Substitutions in a minibinder against a nucleotidyltransferase domain protein

The target is the polymerase beta nucleotidyltransferase domain-containing protein of Candidatus Caldatribacterium: MDPVKVLDIALYLCAWKRRIQAEEEEERKRAERALQVAFAAAKFLVEKGKAKRVYLFGSLAFSLKHRWGFGPSSDIDLAAEGIPPGEYFRLLAEVNRMGDFEVDLVDLDACSPSLKETILRNGVLLYGEEGSGTFAPWGNREPLAFPGDCGR

Our first template, the design to beat, is an 80-residue minibinder: SYKEEFVRRLQALGLDPAVSRFLRAYRYVREDPELRGYSRDEKMRLFLKFTRESLDAYPGVSEEIKEELLREAEKAFRSM

Predicted complex (target, then binder):
Amino acid sequence: MDPVKVLDIALYLCAWKRRIQAEEEEERKRAERALQVAFAAAKFLVEKGKAKRVYLFGSLAFSLKHRWGFGPSSDIDLAAEGIPPGEYFRLLAEVNRMGDFEVDLVDLDACSPSLKETILRNGVLLYGEEGSGTFAPWGNREPLAFPGDCGR
Amino acid sequence: SYKEEFVRRLQALGLDPAVSRFLRAYRYVREDPELRGYSRDEKMRLFLKFTRESLDAYPGVSEEIKEELLREAEKAFRSM
């Protein structure tokens, strides 16, 4: 590599760091917006939809624990206990109108036992007849700075 | 895959934020049109330099462990 390309590579790497920091911030903001919609949907499913409990699972739930993994095309994955007979498709349509996120809804009373076990083990209770669940907020986490001049 | 093994290793070491940065760099080195004139070795060196700098953010990671992780990251790169 000639000296000009070595300089270009160093400048390029600084651009990577800045791009990554911007992408991390947008991921955090998007995840926070998605969580707000997920709570609103869970509350609706319980209070108006008469479900007993609603869990968050999938990449959004994963990202609450691990601080990564909620990508720009990630959706909201909800699972509900106690969906009344005949109401599933209506409730799915309603929650998909609540925000800018596609919402998948799993009926825990009708899904496979394997999927139910996975959701109950790894998911986060958002809302139930007893009120909201407990979890660590995504928005309270500061991004990790890069060491060195480009990350300042 | 070596990529998945490396991600699991980072998670096992409690370096979850480094997973996000590794996955972004892994995507960039494969897809960025600005790198089209670069050889595979040049891309690998860029990728490993970035990976090292990302790991330097973690004061609890020994130089020995960093060298192991860089060898694993190289395997992930070569499997592209």
């Amino acid at each position: 590599m000639d000296p000009v390309k070595v300089l270009d590579i160093a400048l390029y790497l600084c651009a990577w760091k800045r791009r990554i920091q911007a992408e991390e911030e947008e991921e955090r903001k998007r995840a926070e917006r998605a969580l707000q919609v997920a709570f609103a949907a869970a509350k609706f499913l319980v209070e108006k939809g008469k479900a007993k409990r609603v869990y968050l699972f999938g990449s959004l739930a994963f990202s609450l624990k691990h601080r990564w993994g909620f990508g720009p095309s990630s959706d909201i994955d909800l699972a509900a206990e106690g969906i009344p007979p005949g109401e599933y498709f209506r409730l799915l349509a309603e929650v998909n109108r609540m925000g800018d996120f596609e919402v998948d809804l799993v009926d825990l009373d009708a899904c496979s036992p394997s999927l139910k076990e996975t959701i109950l083990r790894n998911g986060v209770l958002l809302y139930g007849e007893e009120g909201s669940g407990t979890f660590a907020p995504w928005g309270n986490r500061e991004p990790l700075a890069f060491p060195g001049d480009c990350g300042r | 895959s070596y990529k998945e093994e490396f991600v699991r290793r980072l998670q096992a070491l409690g370096l979850d934020p480094a997973v996000s940065r590794f996955l972004r760099a892994y995507r960039y080195v494969r897809e960025d049109p600005e790198l089209r004139g670069y050889s595979r070795d040049e891309k690998m060196r860029l990728f490993l330099k970035f990976t090292r700098e990302s790991l330097d953010a973690y004061p609890g990671v020994s130089e020995e462990i960093k060298e192991e992780l860089l060898r694993e990251a190289e395997k992930a790169f070569r499997s592209m």

The target's site runs along a helix, from hydrophobic Tyr12, Leu13, Trp16 and Ile20 to acidic Glu23, Glu24 and Glu27, with loops supplying Trp68, Leu144 and Phe146. All structures and binding changes here are computed, not measured.

1. Binder Phe50 packs against target Leu13, Trp16, Ile20 and Phe146, while binder Gln11 grazes the site. Do Gln11 to Glu and Phe50 to Asp make a weaker binder? Yes, far weaker by prediction, with no reliable pose. Burying a charge among hydrophobic residues is probably costly.

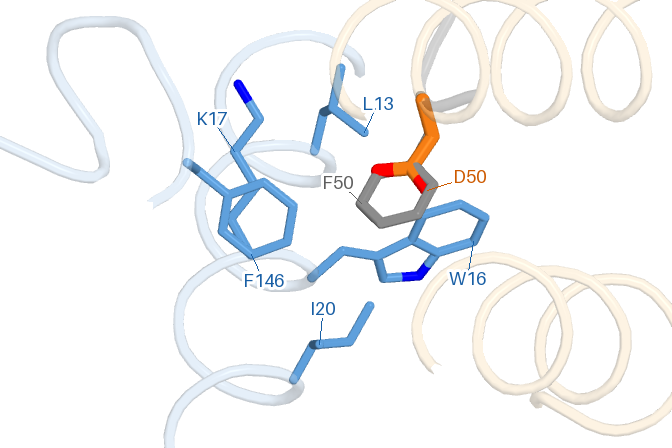
Phe50 to Asp, overlaid on the template's pose, with the old side chain gray, the new orange, and target Leu13, Trp16, Ile20 and Phe146 blue. These views use one predicted model apiece and draw its polar contacts as dashes; the text follows the consensus of the predictions, so the two can differ.

2. Binder Arg24 forms salt bridges with target Glu23 and Glu27. How would binding shift with Arg24 to Val, plus Phe50 to Ala at the hydrophobic patch? It is predicted to fall sharply. No clear pose emerges, plausibly because both charge pairing and aromatic packing disappear.

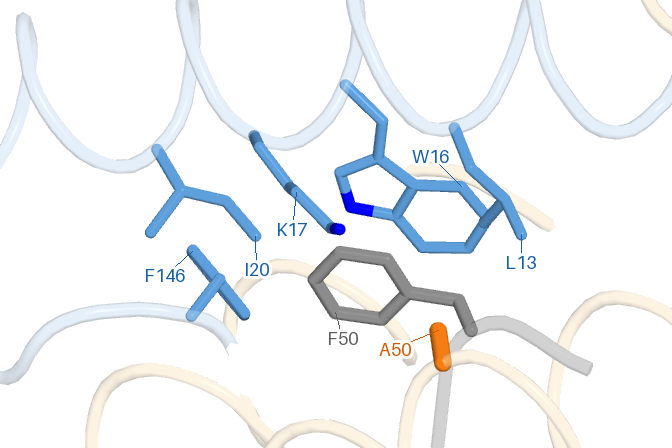
Phe50 to Ala, facing target Leu13, Trp16, Ile20 and Phe146.

3. Binder Ser20 and Ala25 rest on target Trp68 and Trp16, respectively. Is binding preserved with Ser20 to Tyr and Ala25 to Ile? No, predicted binding is greatly reduced. The placement is uncertain, but either larger side chain might crowd its tryptophan.

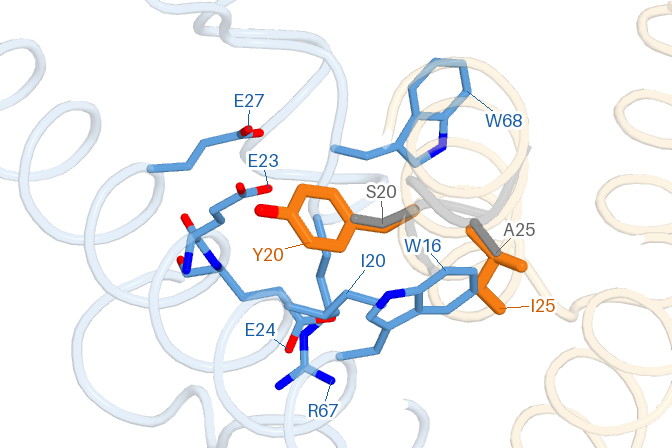
Ser20 to Tyr and Ala25 to Ile, with target Trp16 and Trp68.

4. Binder Arg21 pairs with target Glu24 and hydrogen-bonds to target Leu144's backbone; binder Asp32 hydrogen-bonds to target Tyr12. Where do Arg21 to Glu and Asp32 to Ser leave us? Far behind the template in predicted binding, without a dependable pose. The reversed charge may repel Glu24.

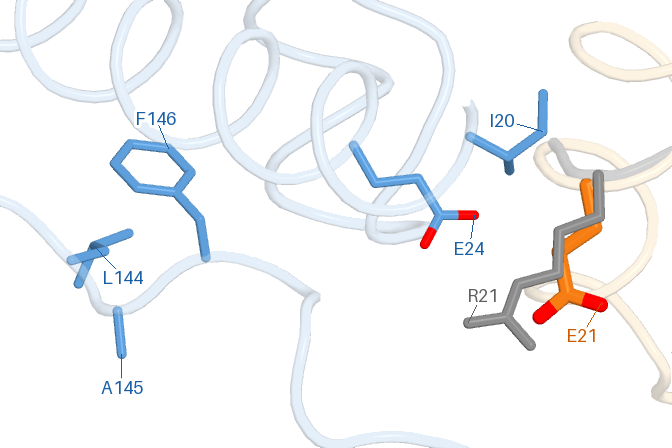
Arg21 to Glu, near target Glu24, Leu144 and Phe146.

5. Binder Pro17 brushes target Leu144, and binder Glu42 has no steady partner. Do Pro17 to Arg and Glu42 to Lys weaken the interaction? Yes, severely in the model, which finds no convincing pose. The sparse original contacts do not explain this.

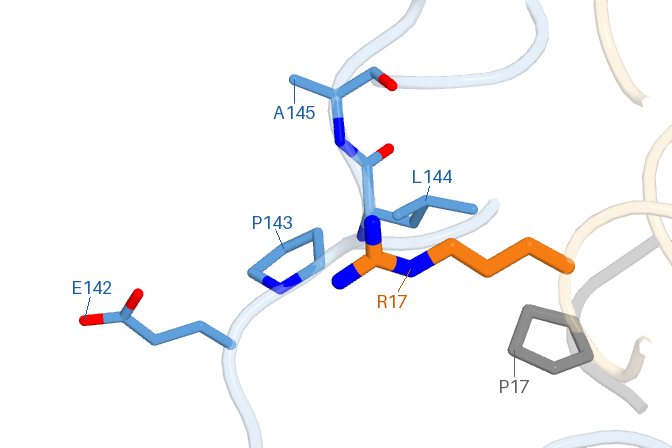
Pro17 to Arg, overlaid on the template's pose near target Pro143 and Leu144.

6. Binder Arg21 and Phe50 both lean on target Phe146. Do Arg21 to Tyr and Phe50 to Glu give a weaker binder? Yes, the prediction is much weaker and the pose unresolved. A lost salt bridge and an acid in the hydrophobic patch could each contribute.

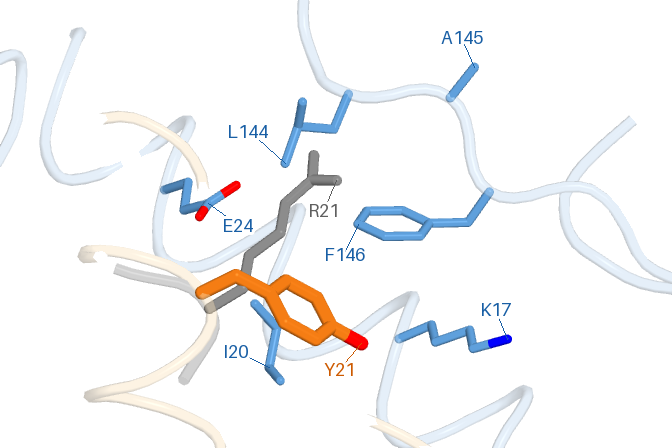
Arg21 to Tyr, beside target Glu24, Leu144 and Phe146.

7. Binder Ala25 and Tyr28 touch target Trp16, and Tyr28 hydrogen-bonds to target Glu23. How would binding respond to Ala25 to Trp and Tyr28 to Phe? It is expected to weaken. Both new rings meet Trp16, but the hydrogen bond vanishes and binder Leu46 loses Trp16. Either loss may matter.

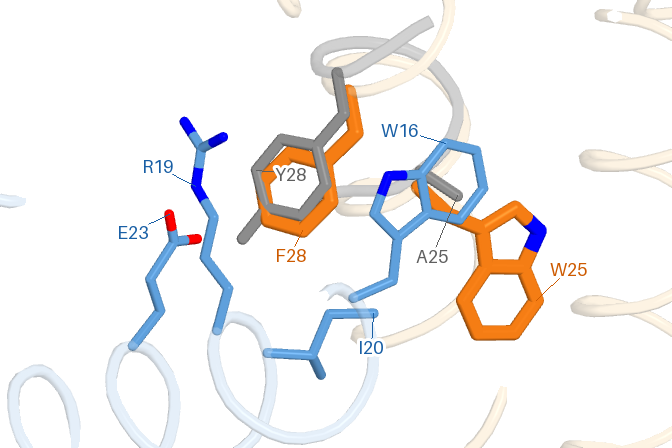
Tyr28 to Phe and Ala25 to Trp, with target Trp16 and Glu23.

8. Binder Arg24 pairs with target Glu23 and Glu27, and binder Glu53 with target Lys17. Is binding preserved with Arg24 to Tyr and Glu53 to Asp? No, it is predicted to drop. Asp53 keeps its salt bridge, while Tyr24 retains packing and hydrogen-bonds to Glu27, probably an incomplete replacement for a positive charge.

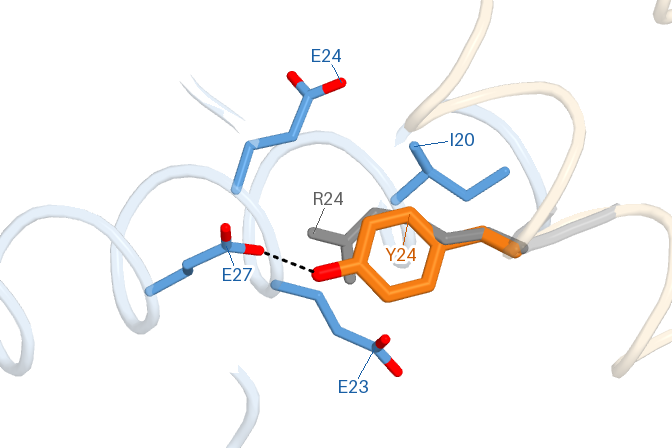
Arg24 to Tyr, against target Ile20, Glu23 and Glu27.

9. Return to binder Pro17, by target Leu144, and binder Phe50, in the hydrophobic patch. Where does a design with Pro17 to Val and Phe50 to Asp stand? Far behind in computed binding, with no trustworthy pose. The buried acid is again a suspect.

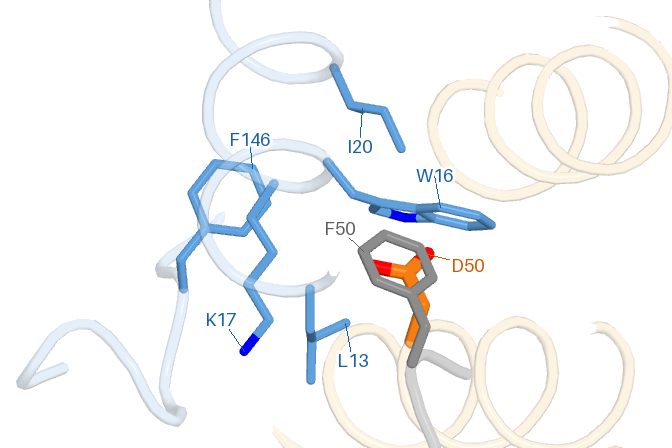
Phe50 to Asp, among target Leu13, Trp16, Ile20 and Phe146.

10. Binder Glu34 skims target Tyr12; binder Leu46 sits against target Tyr12, Leu13 and Trp16. Do Glu34 to Asn and Leu46 to Gly weaken the interaction? No, it is essentially unaffected in the model. Gly46 touches little, but binder Asn34, Leu35 and Arg21 gain packing with target Tyr12, Trp16 and Ile20, respectively, perhaps compensating.

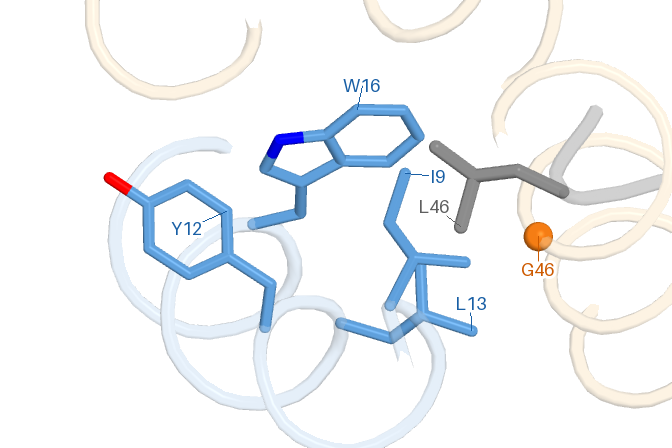
Leu46 to Gly, beside target Tyr12, Leu13 and Trp16.

11. Binder Leu23 and Leu35 contact target Trp68 and Tyr12, respectively. Do Leu23 to Met and Leu35 to Met make a weaker binder? Yes, far weaker by prediction, with no settled pose. Both positions stay hydrophobic, so the contacts offer no clear explanation.

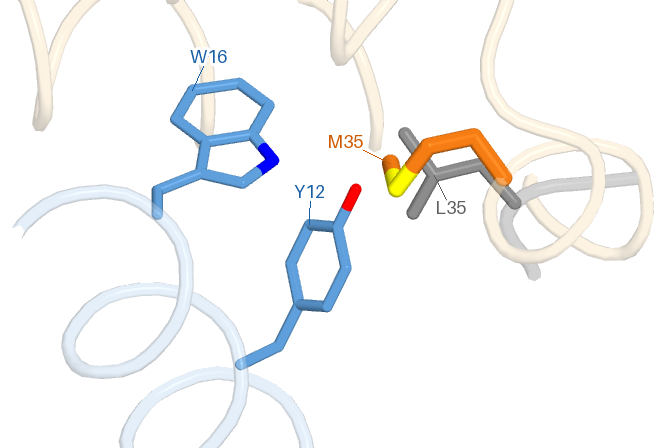
Leu35 to Met, overlaid on the template's pose by target Tyr12 and Trp16.

12. Binder Arg21 and Arg24 together engage target Glu23, Glu24 and Glu27. How would binding shift with Arg21 to Phe and Arg24 to Val? It is predicted to weaken greatly. No credible pose remains, likely because hydrophobic side chains cannot pair with those acids.

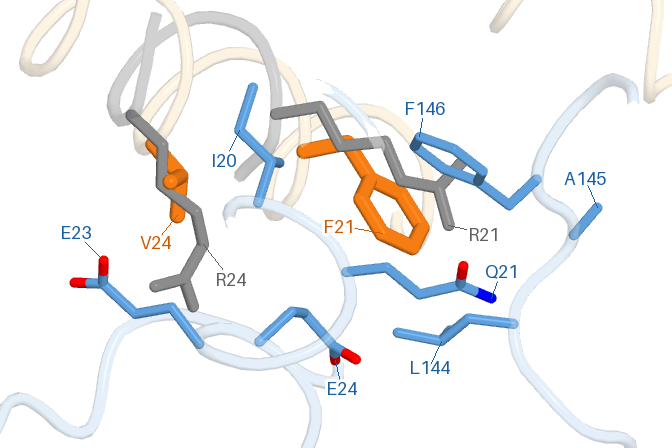
Arg21 to Phe and Arg24 to Val, with target Ile20, Glu23 and Glu24.

13. Binder Ser20 touches target Trp68, and binder Asp32 hydrogen-bonds to target Tyr12. Does binding hold up with Ser20 to Gln and Asp32 to Ser? No, computed binding falls steeply and the pose is uncertain. Crowding at Trp68 or losing the aspartate's bond could be responsible.

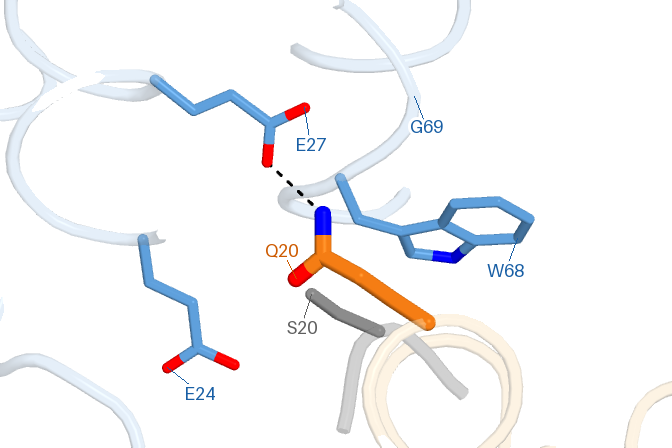
Ser20 to Gln, near target Glu24, Glu27 and Trp68.

14. Binder Gln11 grazes target Phe62, His66 and Trp68; binder Arg24 lies across target Ile20 toward the acids. Where do Gln11 to Leu and Arg24 to Gly place the design? Far behind the template, by prediction. Leu11 settles against Trp68, but Gly24 scarcely reaches Ile20. The lost salt bridges probably dominate, and glycine may also loosen the helix.

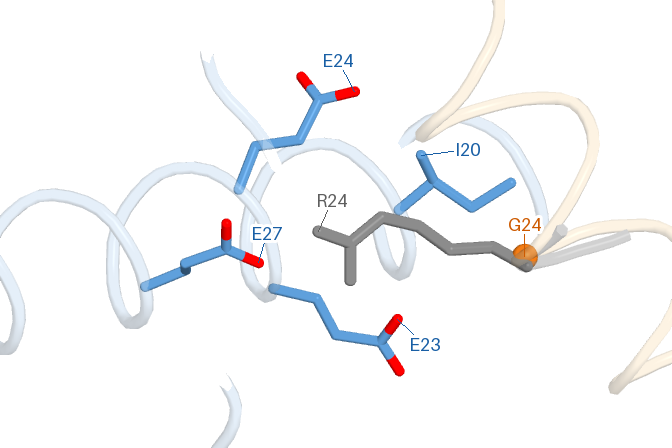
Arg24 to Gly, facing target Ile20, Glu23 and Glu27.

15. Binder Arg24 pairs with target glutamates, while binder Ser54 just reaches target Phe146. Do Arg24 to Glu and Ser54 to Gly weaken the interaction? Yes, drastically in the model, leaving no reliable pose. Repulsion between acids is a likely contributor.

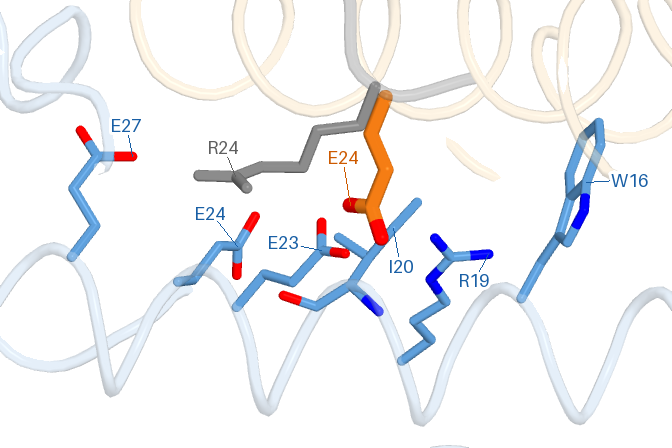
Arg24 to Glu, overlaid on the template's pose near target Glu23 and Glu27.

16. Binder Tyr28 lies against target Trp16, Arg19, Ile20 and Glu23, sharing Trp16 with binder Ala25. Do Ala25 to Asp and Tyr28 to Asn give a weaker binder? Yes, predicted binding is far weaker and the placement unclear. Small polar groups probably cover this surface poorly.

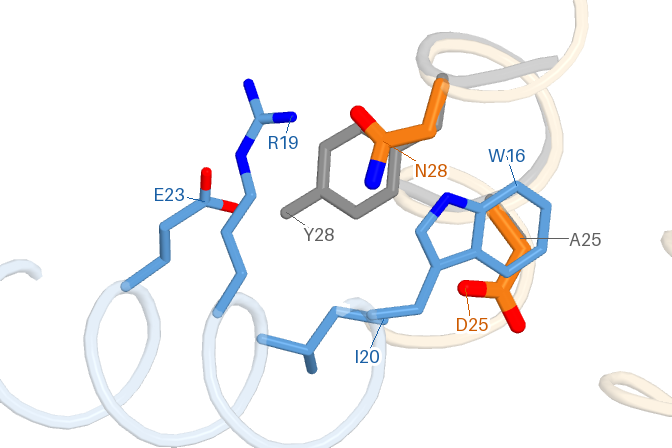
Tyr28 to Asn and Ala25 to Asp, overlaid on the template's pose by target Trp16 and Ile20.

17. Take the same binder pair on target Trp16. How would binding move with Ala25 to Arg and Tyr28 to Lys? Sharply downward, the model predicts, with no firm pose. Aromatic packing is presumably lost, and target Arg19 may repel the new charges.

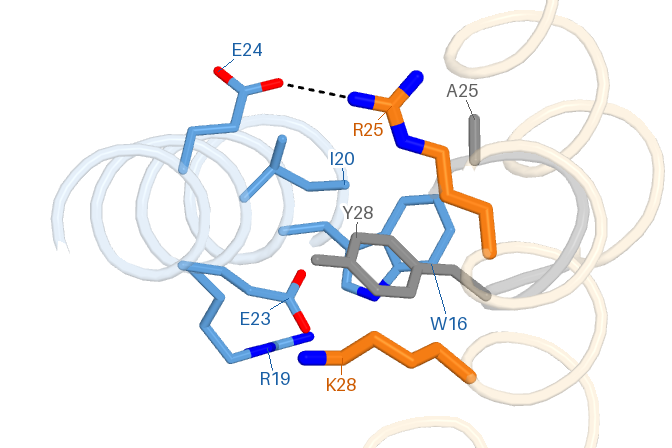
Tyr28 to Lys and Ala25 to Arg, with target Trp16, Arg19 and Glu23.

18. Binder Pro17 lightly touches target Leu144, and binder Glu53 pairs with target Lys17. Is binding preserved with Pro17 to Gln and Glu53 to Asp? Preserved and improved, by prediction, so both substitutions enter the template. Gln17 packs against target Arg67, Pro143 and Leu144 and hydrogen-bonds to Leu144's backbone, while Asp53 keeps the salt bridge and adds packing on Lys17. Binder Asp32 gains a salt bridge to target Arg19, though binder Arg21 stops packing against Leu144. A better grip on the target's loop may explain the gain, but neither substitution is tested alone.

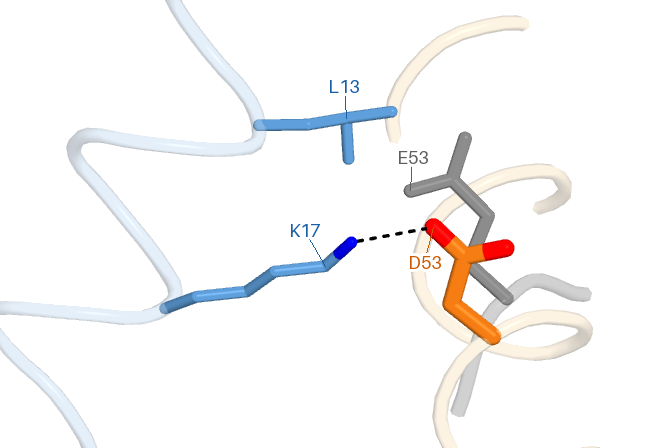
Glu53 to Asp, beside target Leu13 and Lys17.

19. In this template, binder Val29 and Lys49 rest on target Trp16 and Leu13, respectively. Where do Val29 to Ala and Lys49 to Arg leave us? Ahead in predicted binding, and both are kept. Ala29 only grazes Trp16, and Arg49 packs against target Ile9. Binder Tyr38 now meets target Val6, and binder Glu42 hydrogen-bonds to target Leu7's backbone. Together the substitutions may let the binder settle toward the target's N-terminal loop.

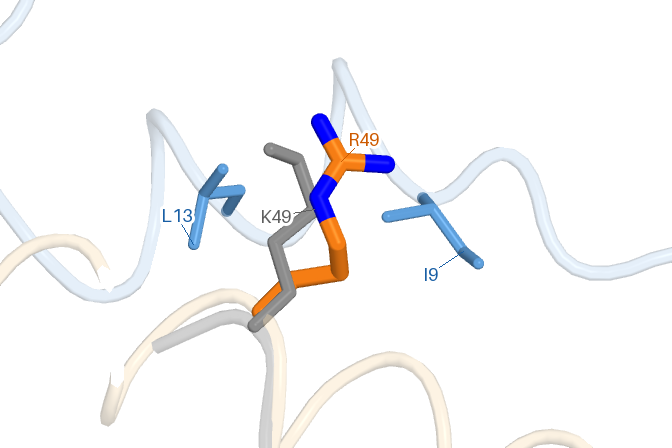
Lys49 to Arg, with target Ile9 and Leu13.

The best design overall carries Pro17 to Gln, Val29 to Ala, Lys49 to Arg and Glu53 to Asp. Its interface is confidently modelled, and its predicted binding is far better than the start's: SYKEEFVRRLQALGLDQAVSRFLRAYRYAREDPELRGYSRDEKMRLFLRFTRDSLDAYPGVSEEIKEELLREAEKAFRSM

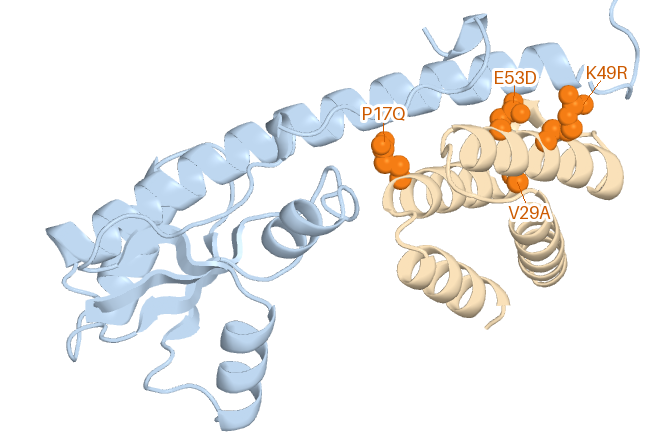
The final complex, with the target pale blue, the binder pale orange and the substituted side chains as orange spheres.

So what does this target want? Since every substitution comes paired, individual roles are inferences. The predictions favor arginines at binder positions 21 and 24, facing target Glu23, Glu24 and Glu27. They favor aromatic binder residues around target Trp16 and Ile20: Phe50 for hydrophobic packing, and Tyr28, whose hydroxyl also reaches target Glu23. Small side chains seem to suit binder positions 20 and 25, against the target's tryptophans.

At the edges, the favored design sets binder Gln17 against target Leu144's backbone, binder Asp32 and Asp53 against target Arg19 and Lys17, and binder Arg49 against target Ile9, with alanine at binder position 29. Binder Leu46 appears dispensable, at least alongside Asn34. On the binder, the predictions argue against removing either central arginine, shrinking or charging positions 28 and 50, enlarging positions 20 and 25, and exchanging both Leu23 and Leu35 for methionine.